The target is a transthyretin-like family protein from the nematode Mesorhabditis belari, and the sequence used here may be one domain of it. Its site brings together strand residues, a short helix and adjoining loops, and mixes nonpolar side chains with charged ones, mostly basic. The binder is a nanobody of 115 residues. All structures and binding changes described here are computed predictions that no measurement has confirmed.

Target sequence: MRIQFFIVAFLLAVQPVTTSNQAIRIAGKLLCSGKSITGRVHLKSGSNFLTRGTLKDVRTEPDGRFELSWSSRWFNWPVAEPKLSIYTDCVVKECRRESKFPLSESNFTSGTEAQLIDLGDIEIRALRWVRYCNYEKGDLT

Starting nanobody: QVQLQESGGGLVQPGGSLRLSCAASGSTISDYTLGWYRQPPGKQREWVATISEEGETEYADSVKGRFAISRDNAKNTVYLQMNDLKPEDTAVYYCNANSDYSYSWGQGTQVTVSS

The predicted pose of the binder on its target:
């Protein structure tokens, strides 16, 4: 009983806040200077130590289109500060261009189903970006 | 949330000039990447120009050399100077602001280039 109480108290301190599934479904098309470009699209949550990181990633089709669907598992951390990180070769000589497209927590729905959010054409040169060099070849292409 | 309002659109003859303004409210623009898009009649919205937080600019090929984007953080405003206007520049022009947390559009201003 003594050890079990400490374990329960410790687990309660780190348990996630949400008890329901969250879901999102996103589509778009990547452009570089108005022309389609291929890349990788990562759905990220970036605020909490335990939930920080990539939730889902996809490669674009050859024409630059993508569709990304994700749903949480039972007892997941809530998504906070969601964004897309988009990796392309658009106007970059070395490494990759990591472009950021911010999302809203309200884009996520309860349950396992979500309506498609079509972002339309996404011009990579119009987004905030950083040079991203810390990757293994093939992981982001 | 940043709110954006464009102004300065109108009717102009080919070869003329216009200056568009986009006034921001609700937040300062200093941490935003700012841009202009346009939607020609019956066409999809297309990117025109972008200016970074540091003032670096990028332009679509169709406007490079004719258009100049600038920002005035003290006035919380982004500008698009359009020179040597052509009929194909006719569109609704939209201002855009993006940060790590926000992606916002203005309502648009009509630019018509016609003789």

Residues are numbered sequentially along each chain, not by an antibody convention. At the outset, the nanobody's framework residues Tyr37 and Trp47, with Thr50 of CDR2, rest against the target's helix around Arg125 and Ala126. The target's Arg128, in the loop that follows, forms salt bridges with the binder's Glu53 and Asp100. From CDR3, Tyr103 lies against the target's strand residues Phe101 and Pro102. Each trial alters the baseline, meaning the best design so far, and is judged against it.

The first trial, E58A in CDR2, is predicted to strengthen binding. Glu58 forms salt bridges with the target's Arg97 and Arg125 and leans against the latter, whereas alanine only grazes Arg125. The lost contacts do not explain the gain. One possibility is that these ion pairs fail to repay the cost of stripping water from the charges. Ala58 enters the baseline.

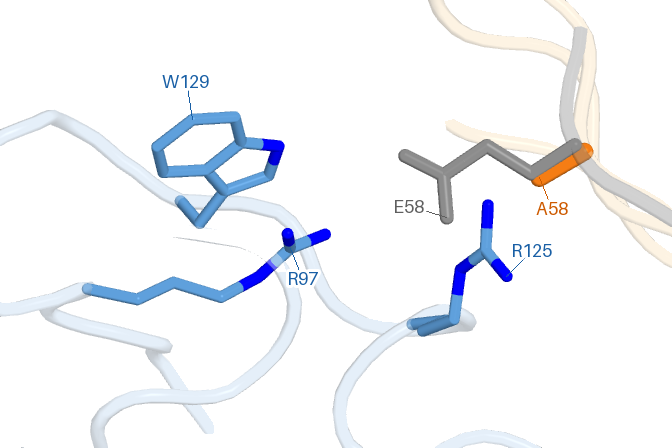
E58A beside the target's Arg97, Arg125 and Trp129, with the old side chain in gray, the new one in orange and target residues in blue. Dashes in these pictures mark polar contacts in a single prediction; the discussion ignores those that don't recur across predictions.

With N98Y in CDR3, predicted affinity falls sharply. Asn98 hydrogen-bonds to the target backbone at Ala126 and Arg128, and the tyrosine variant has no reliable modelled placement. In this baseline, the ring apparently cannot make up for the small amide's hold on the main chain. Asn98 stays.

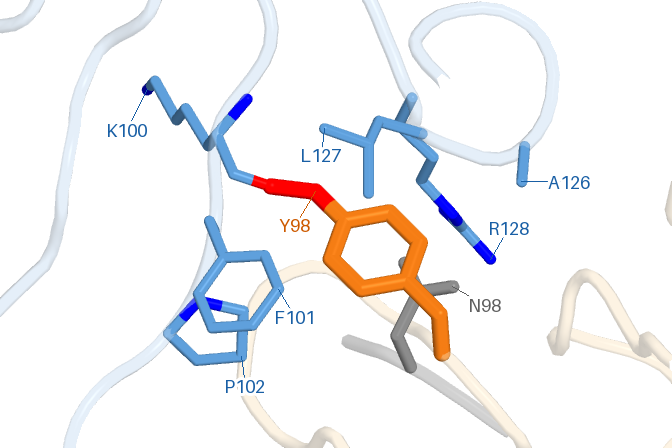
N98Y near the target's Phe101, Pro102, Ala126, Leu127 and Arg128.

Shortening an acid in CDR2 through E53D leaves predicted affinity about the same. Aspartate keeps the salt bridge to the target's Arg128, presumably because the flexible arginine can meet either length. Elsewhere, the binder's Asp100 gains a salt bridge to the target's Lys100, while Trp47 loses contact with the target's Ser33. The baseline keeps Glu53.

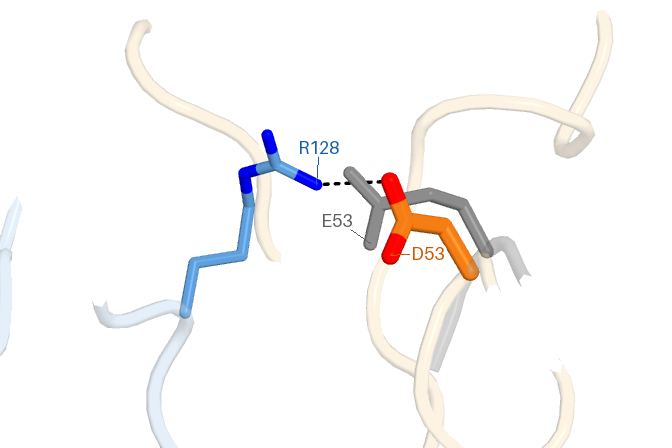
E53D and the target's Arg128.

The CDR1 swap D31Q makes little difference to predicted binding. Asp31 has a backbone hydrogen bond with the target's Arg128, while glutamine makes only marginal contact with that residue. Neither this bond nor the charge at position 31 seems essential, and the swap is set aside.

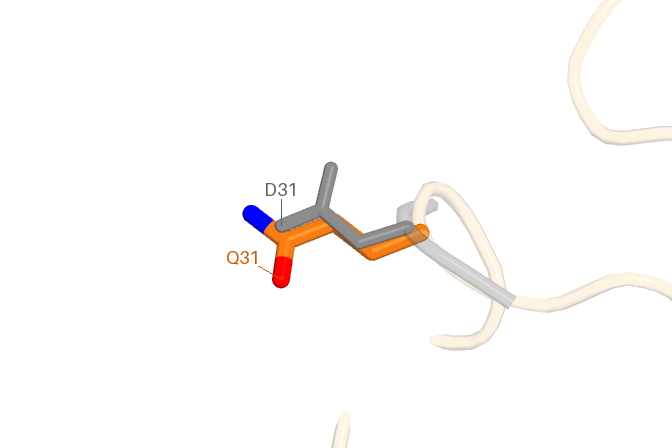
D31Q, with no target residue near enough to be drawn.

Predicted affinity rises with T33N+Y101T, which alters CDR1 and CDR3 together. Thr33 only brushes the target's Ala126 and Arg128, but asparagine hydrogen-bonds to the backbone of Ala126 and Leu127 and rests against Arg128. Meanwhile, position 101 gives up a tyrosine lying on the target's Glu81 for a threonine that skims Pro102. An amide is well suited to exposed peptide groups, which makes Asn33 a plausible contributor, but the trial does not separate the swaps. Both are carried forward.

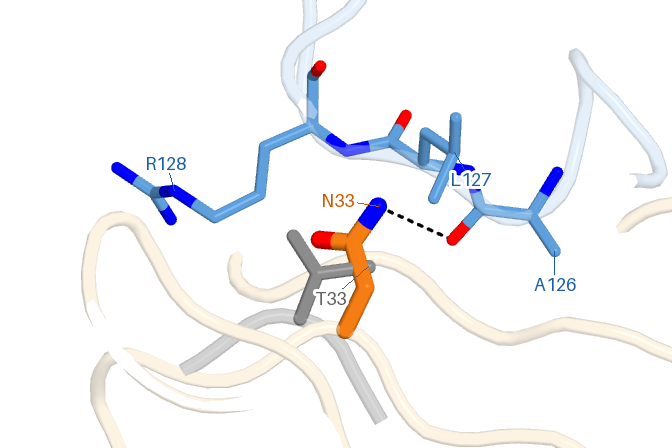
T33N beside the target's Ala126, Leu127 and Arg128.

D100V, in CDR3, is predicted to weaken binding greatly. Asp100 pairs with the target's Arg128, and with valine the complex can no longer be modelled with confidence. A branched hydrocarbon offers nothing to a guanidinium charge, so the missing salt bridge is a likely cause. Asp100 is retained.

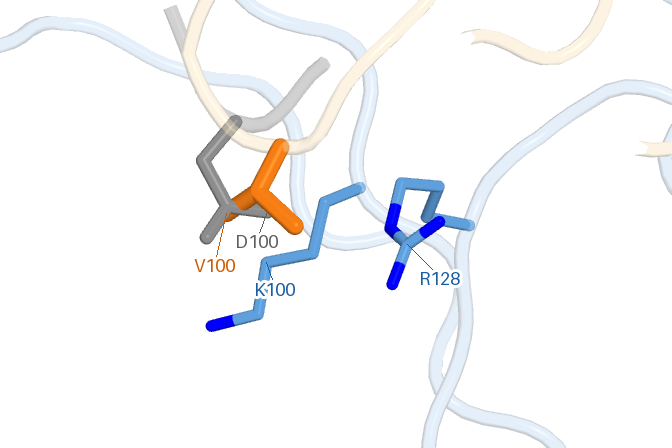
D100V with the target's Lys100 and Arg128.

The pair T50W+N98T brings a steep fall in predicted affinity. Tryptophan extends the contact at position 50 from the target's Ala126 to Arg125. Threonine at 98, however, loses the asparagine's backbone hydrogen bonds and scarcely reaches Ala126 and Leu127. The binder's Asn33 also lets go of the Leu127 backbone and of Arg128. Crowding by the indole, loss of the amide or both could be responsible, and neither swap is kept.

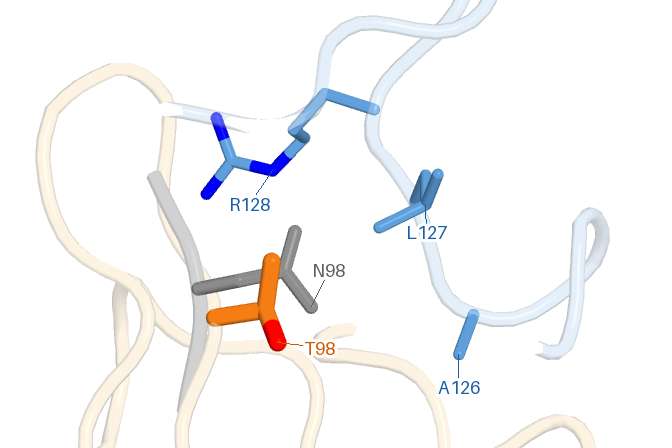
N98T beside the target's Ala126, Leu127 and Arg128.

After S102K in CDR3, predicted binding is essentially unchanged. Serine and lysine alike sit at the fringe of the target's Pro102, and the new charge finds no partner. Trp47 again slips off the target's Ser33, without evident cost. The baseline keeps Ser102.

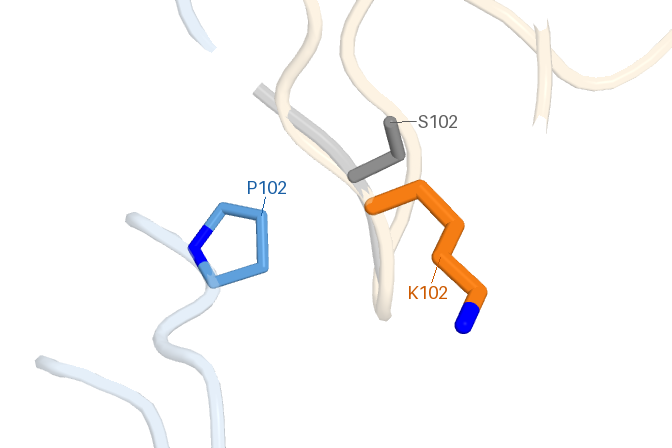
S102K next to the target's Pro102.

T50E in CDR2 is predicted to weaken binding severely. Thr50 fits against the target's Ala126, whereas the glutamate variant settles into no dependable pose. Although Arg125 is nearby, the carboxylate may be forced against a methyl group that cannot compensate for its lost water. Thr50 remains.

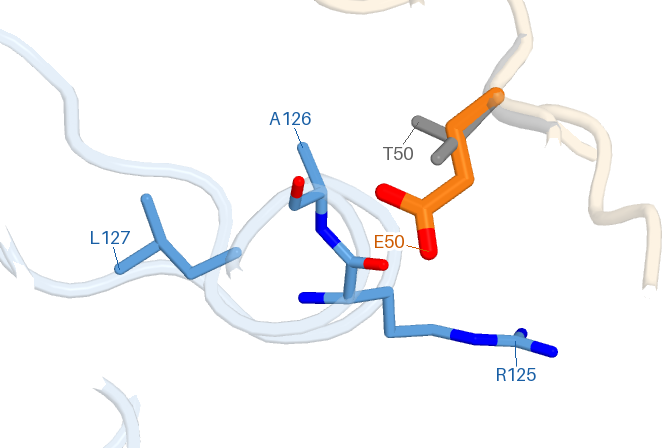
T50E, overlaid on the earlier design's pose, with the target's Arg125, Ala126 and Leu127.

For T101Y+S102M in CDR3, predicted affinity falls. The restored Tyr101 makes only glancing contact with the target's Glu81 and Pro102, and methionine engages Pro102 no more closely than serine does. The added bulk buys no real packing, but the contacts do not show which swap does the harm. Thr101 and Ser102 stay.

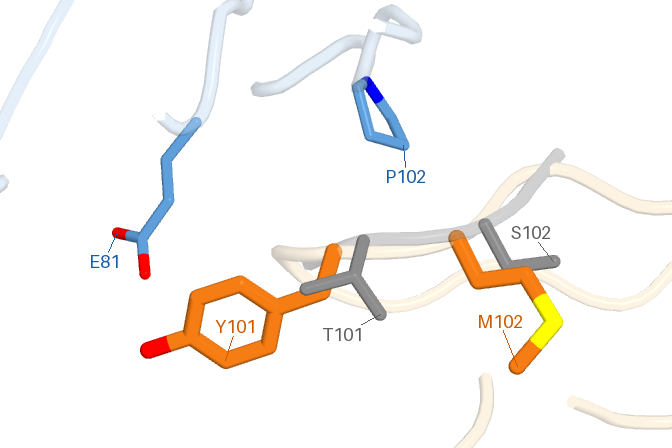
T101Y+S102M near the target's Glu81 and Pro102.

N98Y, now made on the baseline carrying Asn33 and Thr101, is predicted to strengthen binding. Asn98 here hydrogen-bonds to the backbone of the target's Ala126 and Arg128 and touches Leu127. Tyrosine trades those bonds for nonpolar packing across Phe101, Ala126 and Leu127, and the binder's Asp100 moves into closer contact with Arg128.

This reverses the earlier result for the same swap, and only T33N+Y101T distinguishes the two backgrounds. Perhaps Asn33 now secures the target backbone, freeing position 98 to cover the nonpolar patch, although Thr101 may also help by reshaping CDR3. A swap's value can thus depend on what has changed around it. Tyr98 joins the baseline.

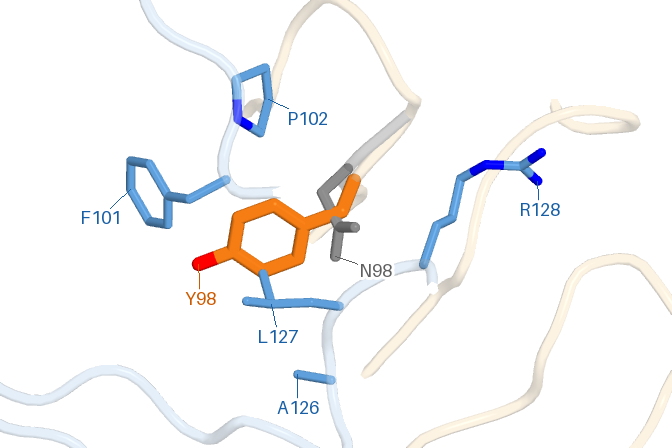
N98Y among the target's Phe101, Pro102, Ala126, Leu127 and Arg128.

Predicted affinity drops steeply with N33E in CDR1. Asn33 hydrogen-bonds to the backbone of the target's Leu127 and lies against Arg128, while the glutamate variant yields no trustworthy model of the complex. Glutamate is longer and charged, and its side chain cannot donate a hydrogen bond, any of which could spoil a close fit to the main chain. Asn33 is kept.

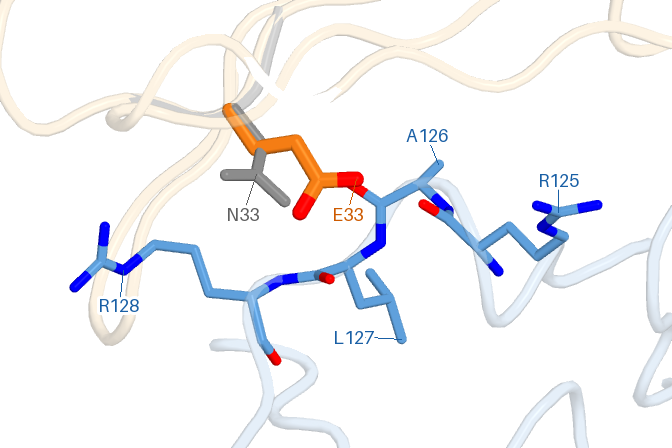
N33E, superimposed on the earlier design's pose, beside the target's Arg125, Ala126, Leu127 and Arg128.

T50F+D100L, spanning CDR2 and CDR3, is predicted to weaken binding by a wide margin. It replaces both the threonine resting on the target's Ala126 and the aspartate paired with Arg128, and no convincing pose emerges. The loss of the acid echoes D100V and might suffice alone, so the phenylalanine cannot be judged separately. The baseline stands.

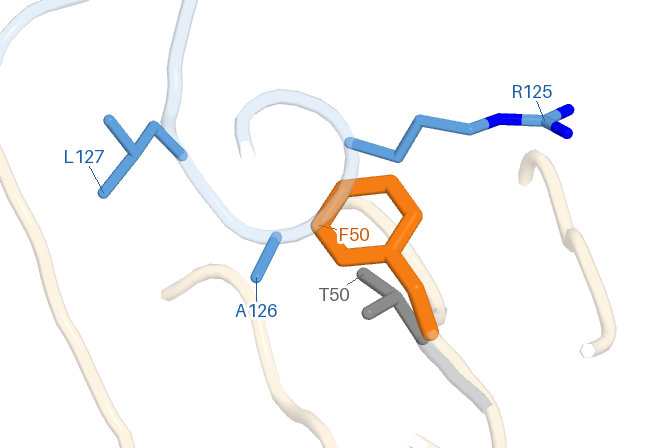
T50F, laid onto the earlier design's pose, near the target's Arg125, Ala126 and Leu127.

Y98M lowers predicted affinity. Where tyrosine spans the target's Phe101, Ala126 and Leu127, methionine packs only against Phe101, and the binder's Tyr103 loses its contact with Pro102. A slim, flexible chain seems to cover this patch less well than a flat ring. Tyr98 stays.

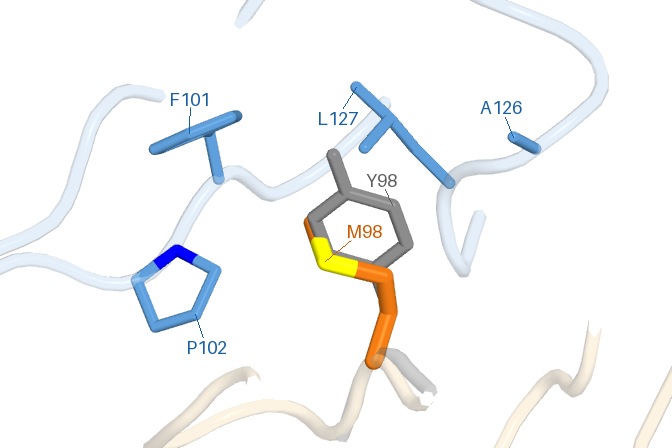
Y98M with the target's Phe101, Pro102, Ala126 and Leu127.

With Y98L, the fall in predicted affinity is large. Leucine meets the target's Pro102 and Leu127 but gives up tyrosine's packing with Phe101 and Ala126. On the binder, Asn33 loses its bond to the Leu127 backbone, Tyr103 leaves Pro102, and Lys64 comes near the like charge of the target's Arg125. These scattered changes suggest that the whole nanobody shifts, and that nonpolar character alone is not enough at 98. The swap is dropped.

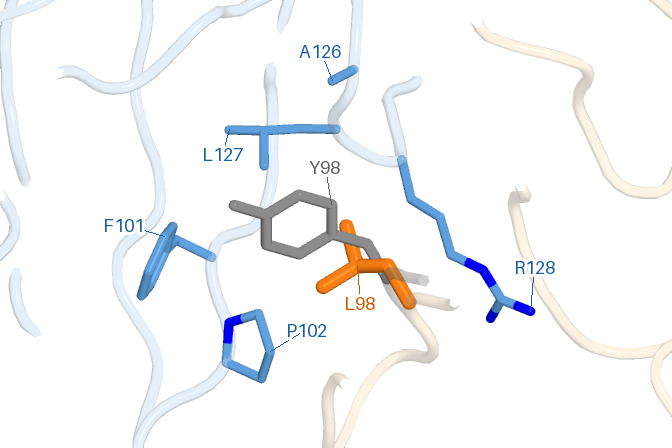
Y98L among the target's Phe101, Pro102, Ala126, Leu127 and Arg128.

D100E in CDR3 neither raises nor lowers predicted affinity appreciably. Like aspartate, glutamate packs and pairs with the target's Arg128, and its extra length lets it do the same with Lys100. The binder's Glu53 also settles against Arg128. The added contacts bring no net benefit, which suggests that charge matters more here than reach. Asp100 remains.

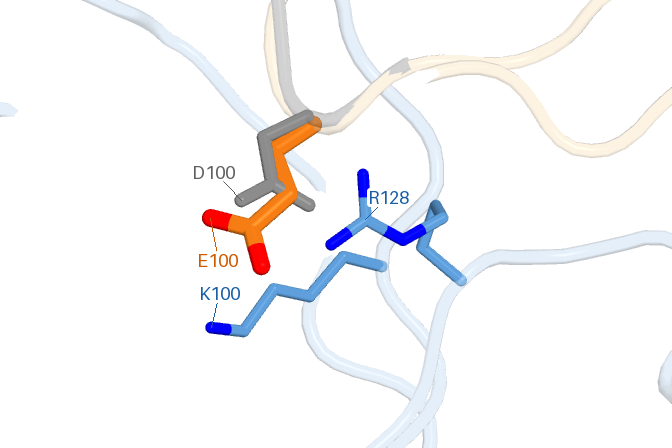
D100E with the target's Lys100 and Arg128.

The best design overall carries T33N+E58A+N98Y+Y101T. It is predicted to bind much more strongly than the starting nanobody, and its interface is modelled with confidence.

Final nanobody: QVQLQESGGGLVQPGGSLRLSCAASGSTISDYNLGWYRQPPGKQREWVATISEEGETAYADSVKGRFAISRDNAKNTVYLQMNDLKPEDTAVYYCNAYSDTSYSWGQGTQVTVSS

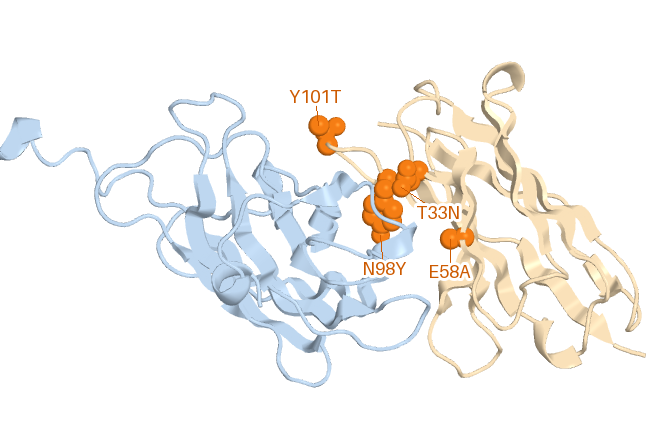
The whole final complex, with the target in pale blue, the binder in pale orange and the side chains that differ from the start as orange spheres.

Against this target, the predictions favor a binder that meets the backbone around Leu127, the charge of Arg128 and the nonpolar patch beside them. That means a small neutral amide at binder position 33 and acids at 53 and 100, where aspartate and glutamate serve about equally. At 98, tyrosine is preferred for covering the target's Phe101, Ala126 and Leu127, but its benefit appears only with Asn33 and Thr101 in place. The binder's Trp47 and Thr50 support the contact with the helix, and Tyr103 covers the target's Phe101 and Pro102, though the trials never vary Trp47 or Tyr103. Alanine is favored over glutamate at 58, while 31 tolerates glutamine and 102 tolerates lysine.

The predictions argue against glutamate at 33 or 50, a nonpolar residue in place of the acid at 100, and methionine or leucine instead of the ring at 98. Large aromatics at 50 and added bulk at 101 and 102 are also suspect, although these appear only in paired swaps. Extra salt bridges do not by themselves improve predicted binding, even on a site this rich in basic residues.